# Reshaping a minibinder against a histidine triad nucleotide-binding protein

The starting design is a 73-residue minibinder, and its target is a histidine triad nucleotide-binding protein from Spirochaetaceae.

Target sequence: MSIFEKILRKEIPANIIYEDDYAIAFPDIAPQAPIHILVVPKHPAKNFSDTAQWSPEARAGYMQSINQVIAQLNLTDGYRLVFNTGEDGGQTVDYLHLHILAGKAMSWPPFPL

Starting design: SLSDEEKKEKILKYALPLLRAFAKENGYDVEMIEIYAKADIDDFYEKVKHNKTPEEEGKEYFDYFVYKNAGPQ

Every structure and binding outcome here is computed, and none is measured.

The binder's second helix lies against a largely hydrophobic patch formed by target I3, I12, P13 and I29, and its D42 makes a salt bridge with target K6. The third helix meets target T92 and V93, while the tail reaches target D28, G90, H97 and H99.

Each candidate carries replacements in the template, meaning the best binder so far. Target residues are always marked as such, and all others belong to the binder.

## P72A

Alanine replaces P72, a tail residue resting on target G90. In terms of predicted binding, this is neither a gain nor a loss, and the template stays. A72 only grazes target T92, suggesting that the proline's contact contributes little.

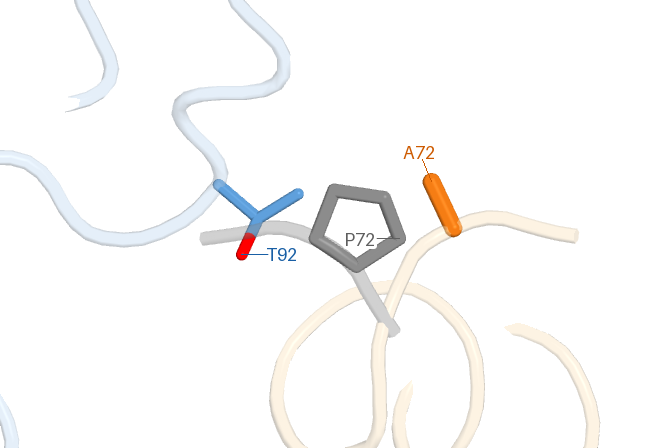
P72A near target T92, with the old binder laid onto the new pose, the old side chain in gray, the new in orange and the target in blue. Here and below, any dashes link polar atoms that lie close in one sampled model; the text goes by what most predictions agree on, which may be fewer bonds.

## I35K, Y36W and D42E

In the second helix, I35 touches target P13, Y36 covers target I3 and I29, and D42 pairs with target K6. Introducing I35K, Y36W and D42E lowers the expected affinity, so the set is dropped. The candidate cannot be placed reliably. Added charge or bulk at the hydrophobic patch could be responsible.

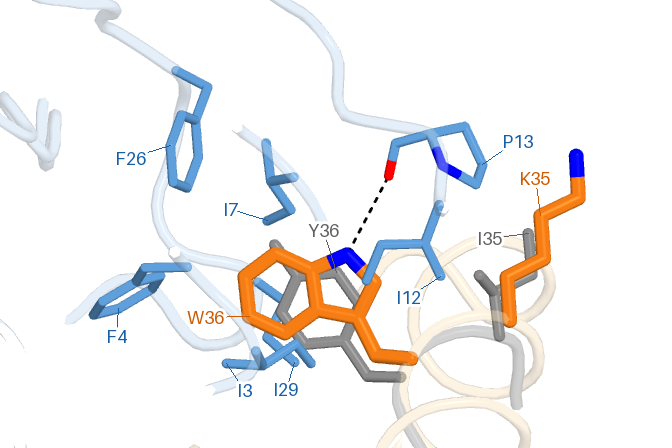
Y36W and I35K among target I3, I7, I12, P13 and I29.

## D42H, N69D and Q73R

D42H changes the partner of target K6, and N69D alters a residue skimming target I3, D28, I29, A30 and V93. Q73R replaces the terminal glutamine, which hydrogen-bonds to target D28, G90 and H97. The modelled hold becomes looser, and the template stands. No dependable pose emerges, though an aspartate near target D28 might bring charge repulsion.

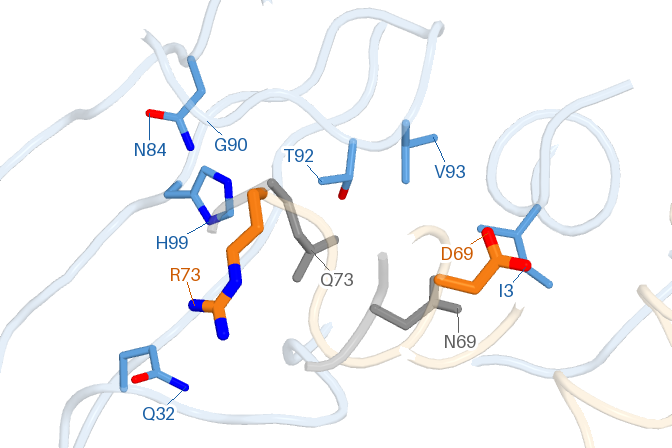
Q73R and N69D with target I3, N84, G90, V93 and H99.

## Y36I, Y67Q and A70M

Y36I and Y67Q take aromatic rings away from target I3 and I29 and from target T92, respectively. A70M lengthens a side chain just reaching target A30 and Q32. Relative to the template, the predicted interaction is far weaker, and none is kept. The pose is uncertain, leaving lost packing and new crowding both plausible.

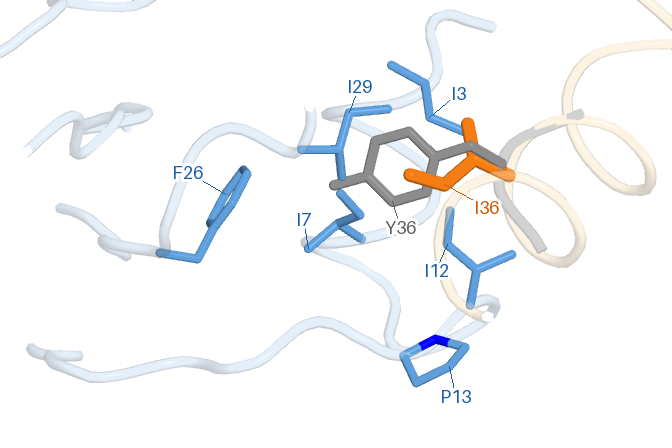
Y36I facing target I3, I7, I12 and I29.

## M32I, F65L and Q73L

M32I and F65L alter residues that brush target I29, with M32 also near target P13 and A14. Q73L removes the amide bonded to target D28. For computed binding, this is a large step backward, and it is discarded. There is no trustworthy pose to explain why, although leucine may suit the tail's polar surroundings poorly.

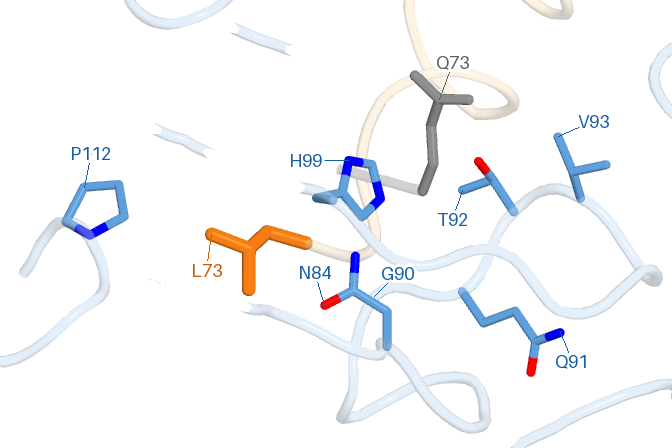
Q73L near target N84, G90, T92 and H99, with the candidate laid onto the template's pose.

## P72T

Threonine replaces the proline lying against target G90. Introducing P72T keeps the predicted affinity about level, so the template is unchanged. T72 makes no lasting contact. Together with the alanine result, this suggests that the position does not need proline's rigid ring.

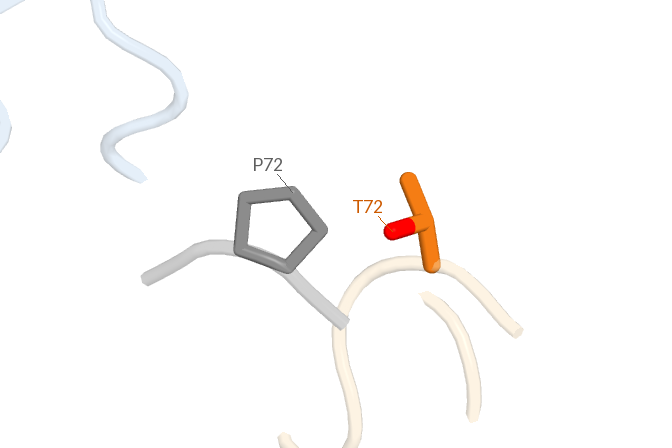
P72T with the old binder laid onto the new pose and no target residue close enough to draw.

## I35Y

Tyrosine replaces I35, which sits against target P13. The binder's expected grip becomes much looser, and isoleucine stays. The candidate finds no convincing pose. Because I35Y is made alone, the loss belongs to this position, where a long ring with a polar tip probably fits less well than a compact aliphatic group.

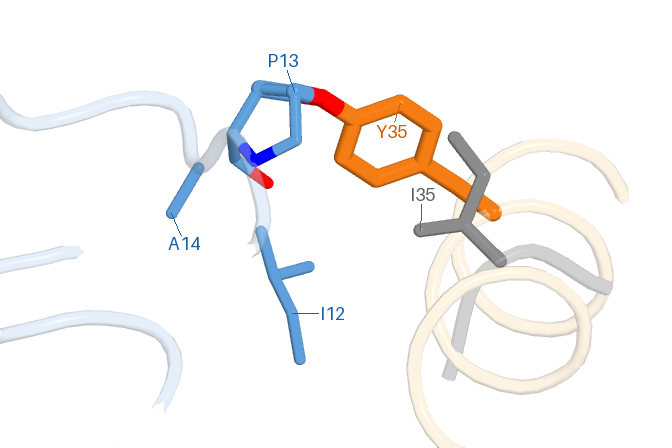
I35Y beside target I12, P13 and A14.

## F65T, Y67H and P72S

F65T changes a light contact with target I29, while Y67H and P72S change residues lying on target T92 and G90. Compared with the template, the modelled interaction is weaker, so the set is left behind. Its placement is unresolved. Since position 72 tolerates other small residues, the two aromatic positions are the likelier cause.

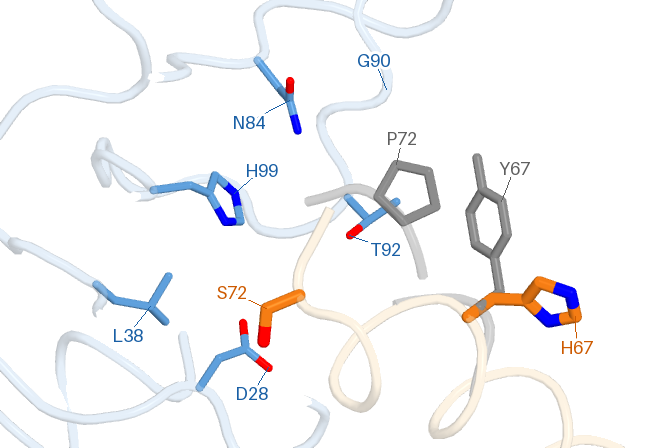
P72S and Y67H near target D28, G90, T92 and H99, with the candidate laid onto the template's pose.

## Y36I, D40M and P72T

Y36I removes the ring over target I3 and I29, D40M replaces an acid at the edge of target I3, and P72T alters the contact with target G90. In predicted binding, the candidate falls far behind the template and is rejected. It has no reliable pose. P72T is neutral alone, which points toward the second-helix replacements.

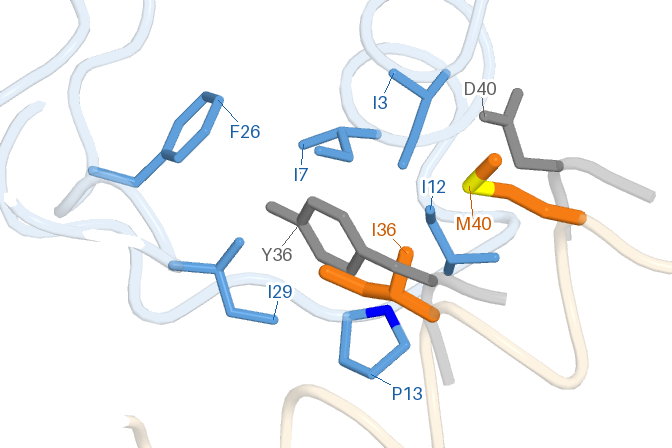
Y36I and D40M with target I3, I7, I12 and I29.

## Y36I

Here isoleucine replaces the tyrosine covering target I3 and I29, with nothing else changed. Introducing Y36I lowers the computed affinity, and tyrosine remains. The pose is again doubtful, but hydrophobicity alone seems insufficient without the ring's reach and flat face. The larger losses in the earlier Y36I combinations suggest that the accompanying replacements add harm.

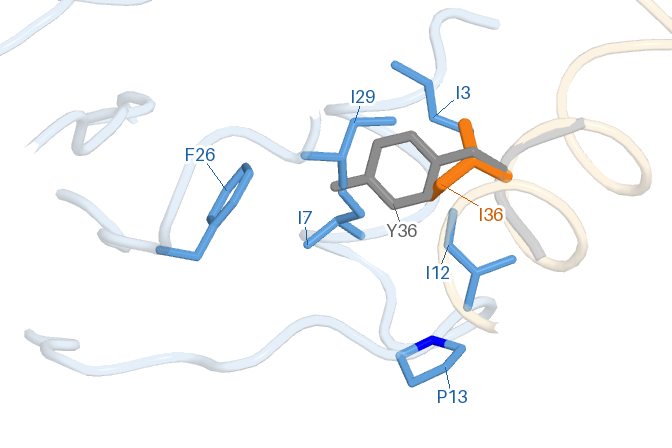
Y36I amid target I3, I7, I12, P13, F26 and I29.

## I35L, A39P and D40E

I35L reshapes the contact with target P13, and D40E extends the acid near target I3. A39P replaces an alanine that touches target I12 and hydrogen-bonds through its backbone to target K6. The predicted hold is far looser, and the template is retained. No clear pose results. Proline lacks the backbone hydrogen that helices use, making it a reasonable but unproven suspect.

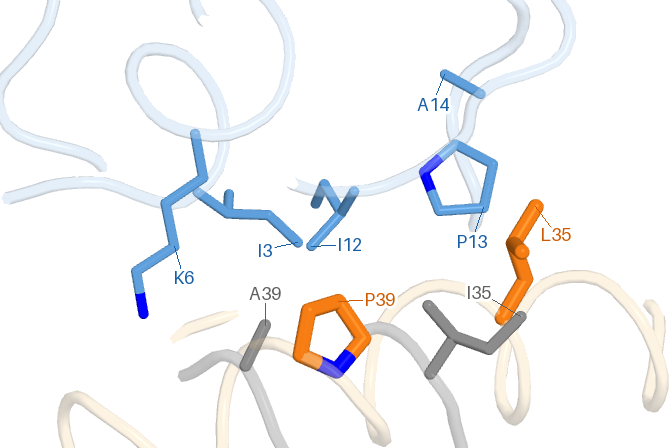
A39P and I35L near target K6, I12 and P13.

## I33W

Tryptophan replaces I33, a second-helix residue leaning on target I29. Relative to the template, I33W makes the predicted interaction stronger, and this candidate becomes the template.

W33 keeps the contact with target I29 and adds a hydrogen bond to that residue's backbone. N69 also settles against target I29. Tryptophan probably suits the site because it offers both a broad nonpolar face for the side chain and a ring NH for the backbone carbonyl.

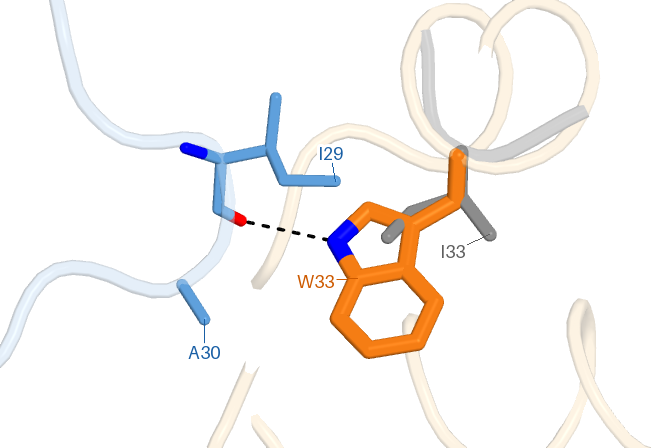
I33W beside target I29 and A30.

## Y36V, F65E and K68E

In the new template, Y36 spans target I3, I7, I12 and I29, F65 meets target I29, and K68 lies along target T92 and V93. In terms of modelled binding, combining Y36V, F65E and K68E is a large step backward, and none carries forward. The pose is unreliable. Shrinking the tyrosine while putting acids beside nonpolar surface plausibly undermines the contacts of both helices.

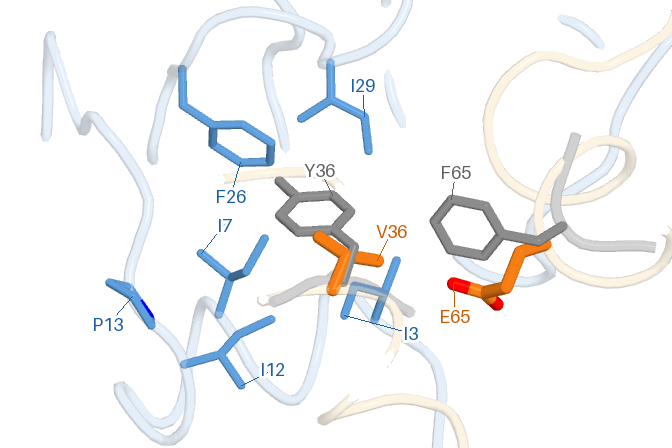
Y36V and F65E with target I3, I7, I12 and I29.

## W33I, D42E and A70V

W33I reverts the tryptophan bonded to target I29. D42E and A70V alter residues now in marginal contact with target K6 and with target A30 and Q32, respectively. Introducing them lowers the expected affinity, so the template keeps W33.

I33 still touches target I29, but the hydrogen bond is gone, as is N69's packing there. E42 has no stable partner. V70 meets target A30, and the tail gains hydrogen bonds to target D28, N84 and G90, yet these apparently do not compensate. Losing the tryptophan is the likeliest cause, given its benefit alone.

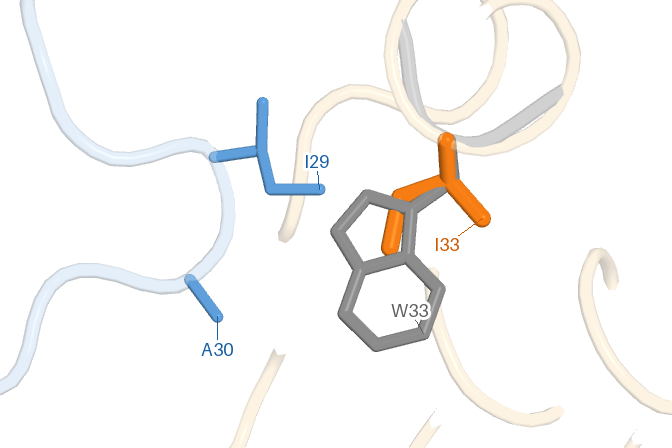
W33I next to target I29 and A30.

## F65W

Tryptophan replaces F65, whose ring rests against target I29. The computed hold becomes much looser, and phenylalanine stays. W65 still meets target I29, while N69 loses its packing there. The larger ring may crowd its neighbors, though the contacts do not fully explain so large a loss.

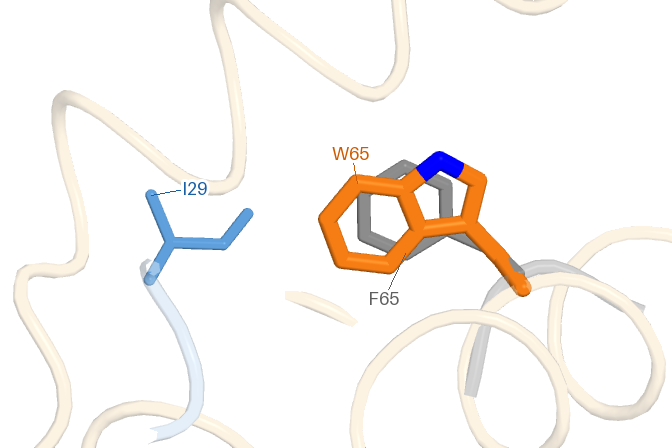
F65W against target I29.

## W33L, A39W and K68H

W33L removes the ring bonded to target I29, A39W enlarges the residue beside target K6 and I12, and K68H replaces the chain along target T92 and V93. Against the template, the predicted interaction is far weaker, and the set is dropped. With no credible pose, crowding at position 39 and lost contacts at the other sites all remain possible.

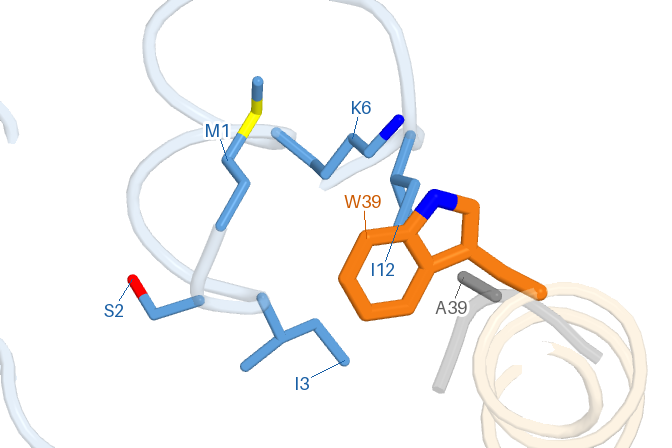
A39W near target I3, K6 and I12.

## Y28W, K38E and N69Y

Y28W enlarges a loop residue lying on target A30 and P31. K38E reverses a charge with no regular target contact, and N69Y replaces the asparagine against target I29. In terms of predicted binding, this is a large improvement, and all three enter the template.

W28 keeps the same partners, and E38 still has none. Y69 reaches across target I3, I29 and V93, while I35 gains target I12 and P72 rests on target G90. The new tyrosine may help by linking the hydrophobic patch to the loop holding target V93, but no candidate separates its effect from the other two.

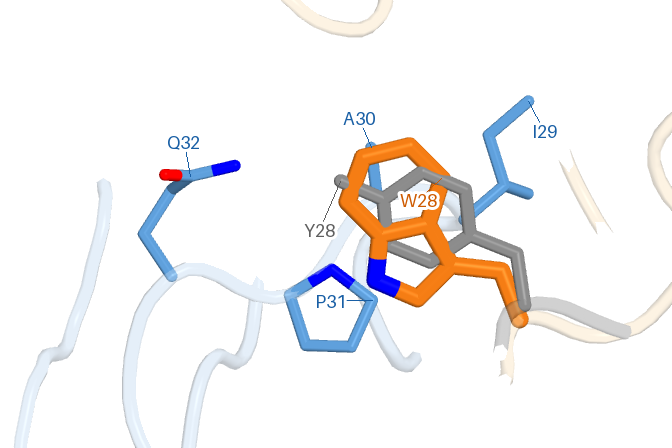
Y28W alongside target I29, A30, P31 and Q32.

## Q73E

Glutamate replaces Q73, which now touches target H99 and bonds through its backbone to target N84 and G90. Introducing Q73E leaves the modelled affinity about the same, so glutamine stays. E73 hydrogen-bonds to target N84, T92, H97 and H99 and to the backbone of target T92 and V93. The cost of stripping water from a charged group may offset this richer network.

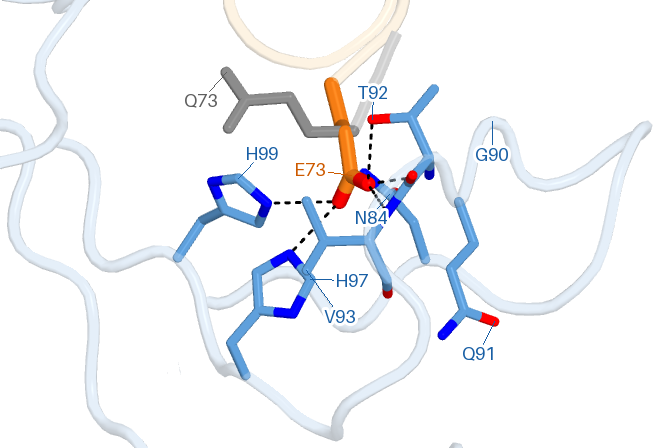
Q73E among target N84, T92, V93, H97 and H99.

## K68S

Serine replaces K68, which lies along target T92 and V93 and bonds through its backbone to the former. Relative to the template, the predicted interaction is weaker, and lysine is kept. S68 preserves the hydrogen bond but loses the packing, and a new contact between D40 and target I3 does not make up for it. Lysine's long hydrocarbon stem therefore seems to matter.

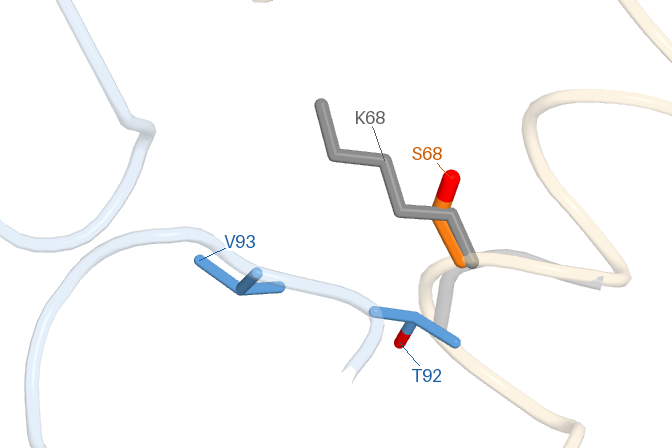
K68S beside target T92 and V93.

## The resulting design

The best design carries Y28W, I33W, K38E and N69Y. It is predicted to bind far better than the starting design, and its interface is modelled with confidence.

Final sequence: SLSDEEKKEKILKYALPLLRAFAKENGWDVEMWEIYAEADIDDFYEKVKHNKTPEEEGKEYFDYFVYKYAGPQ

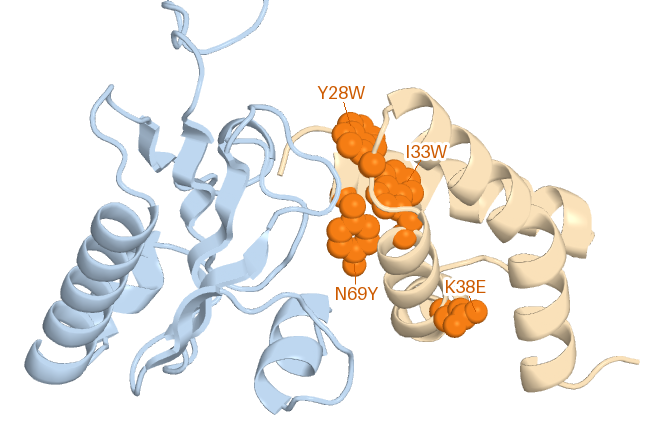
The final complex, with the target in pale blue, the binder in pale orange and side chains that differ from the start as orange spheres.

## What this target wants from a binder

The predictions favor aromatic coverage of target I29 and its hydrophobic neighbors. Single replacements support tryptophan at binder position 33, where it also bonds to the target backbone, along with tyrosine at 36 and phenylalanine at 65. W28, E38 and Y69 are favored as a group, with Y69 showing the clearest new contacts.

Around these, the models prefer a compact isoleucine at 35 against target I12 and P13, and a long side chain at 68 along target T92 and V93. Keeping A39 and Y67 also looks prudent, although they are changed only in combinations. The tail is more permissive, accepting alanine or threonine at 72 and glutamate at 73 without predicted gain.

The predictions argue against larger rings at 35 or 65, a smaller aliphatic residue at 36 and a short side chain at 68. Less directly, they discourage proline in the second helix and new charges facing the hydrophobic patch.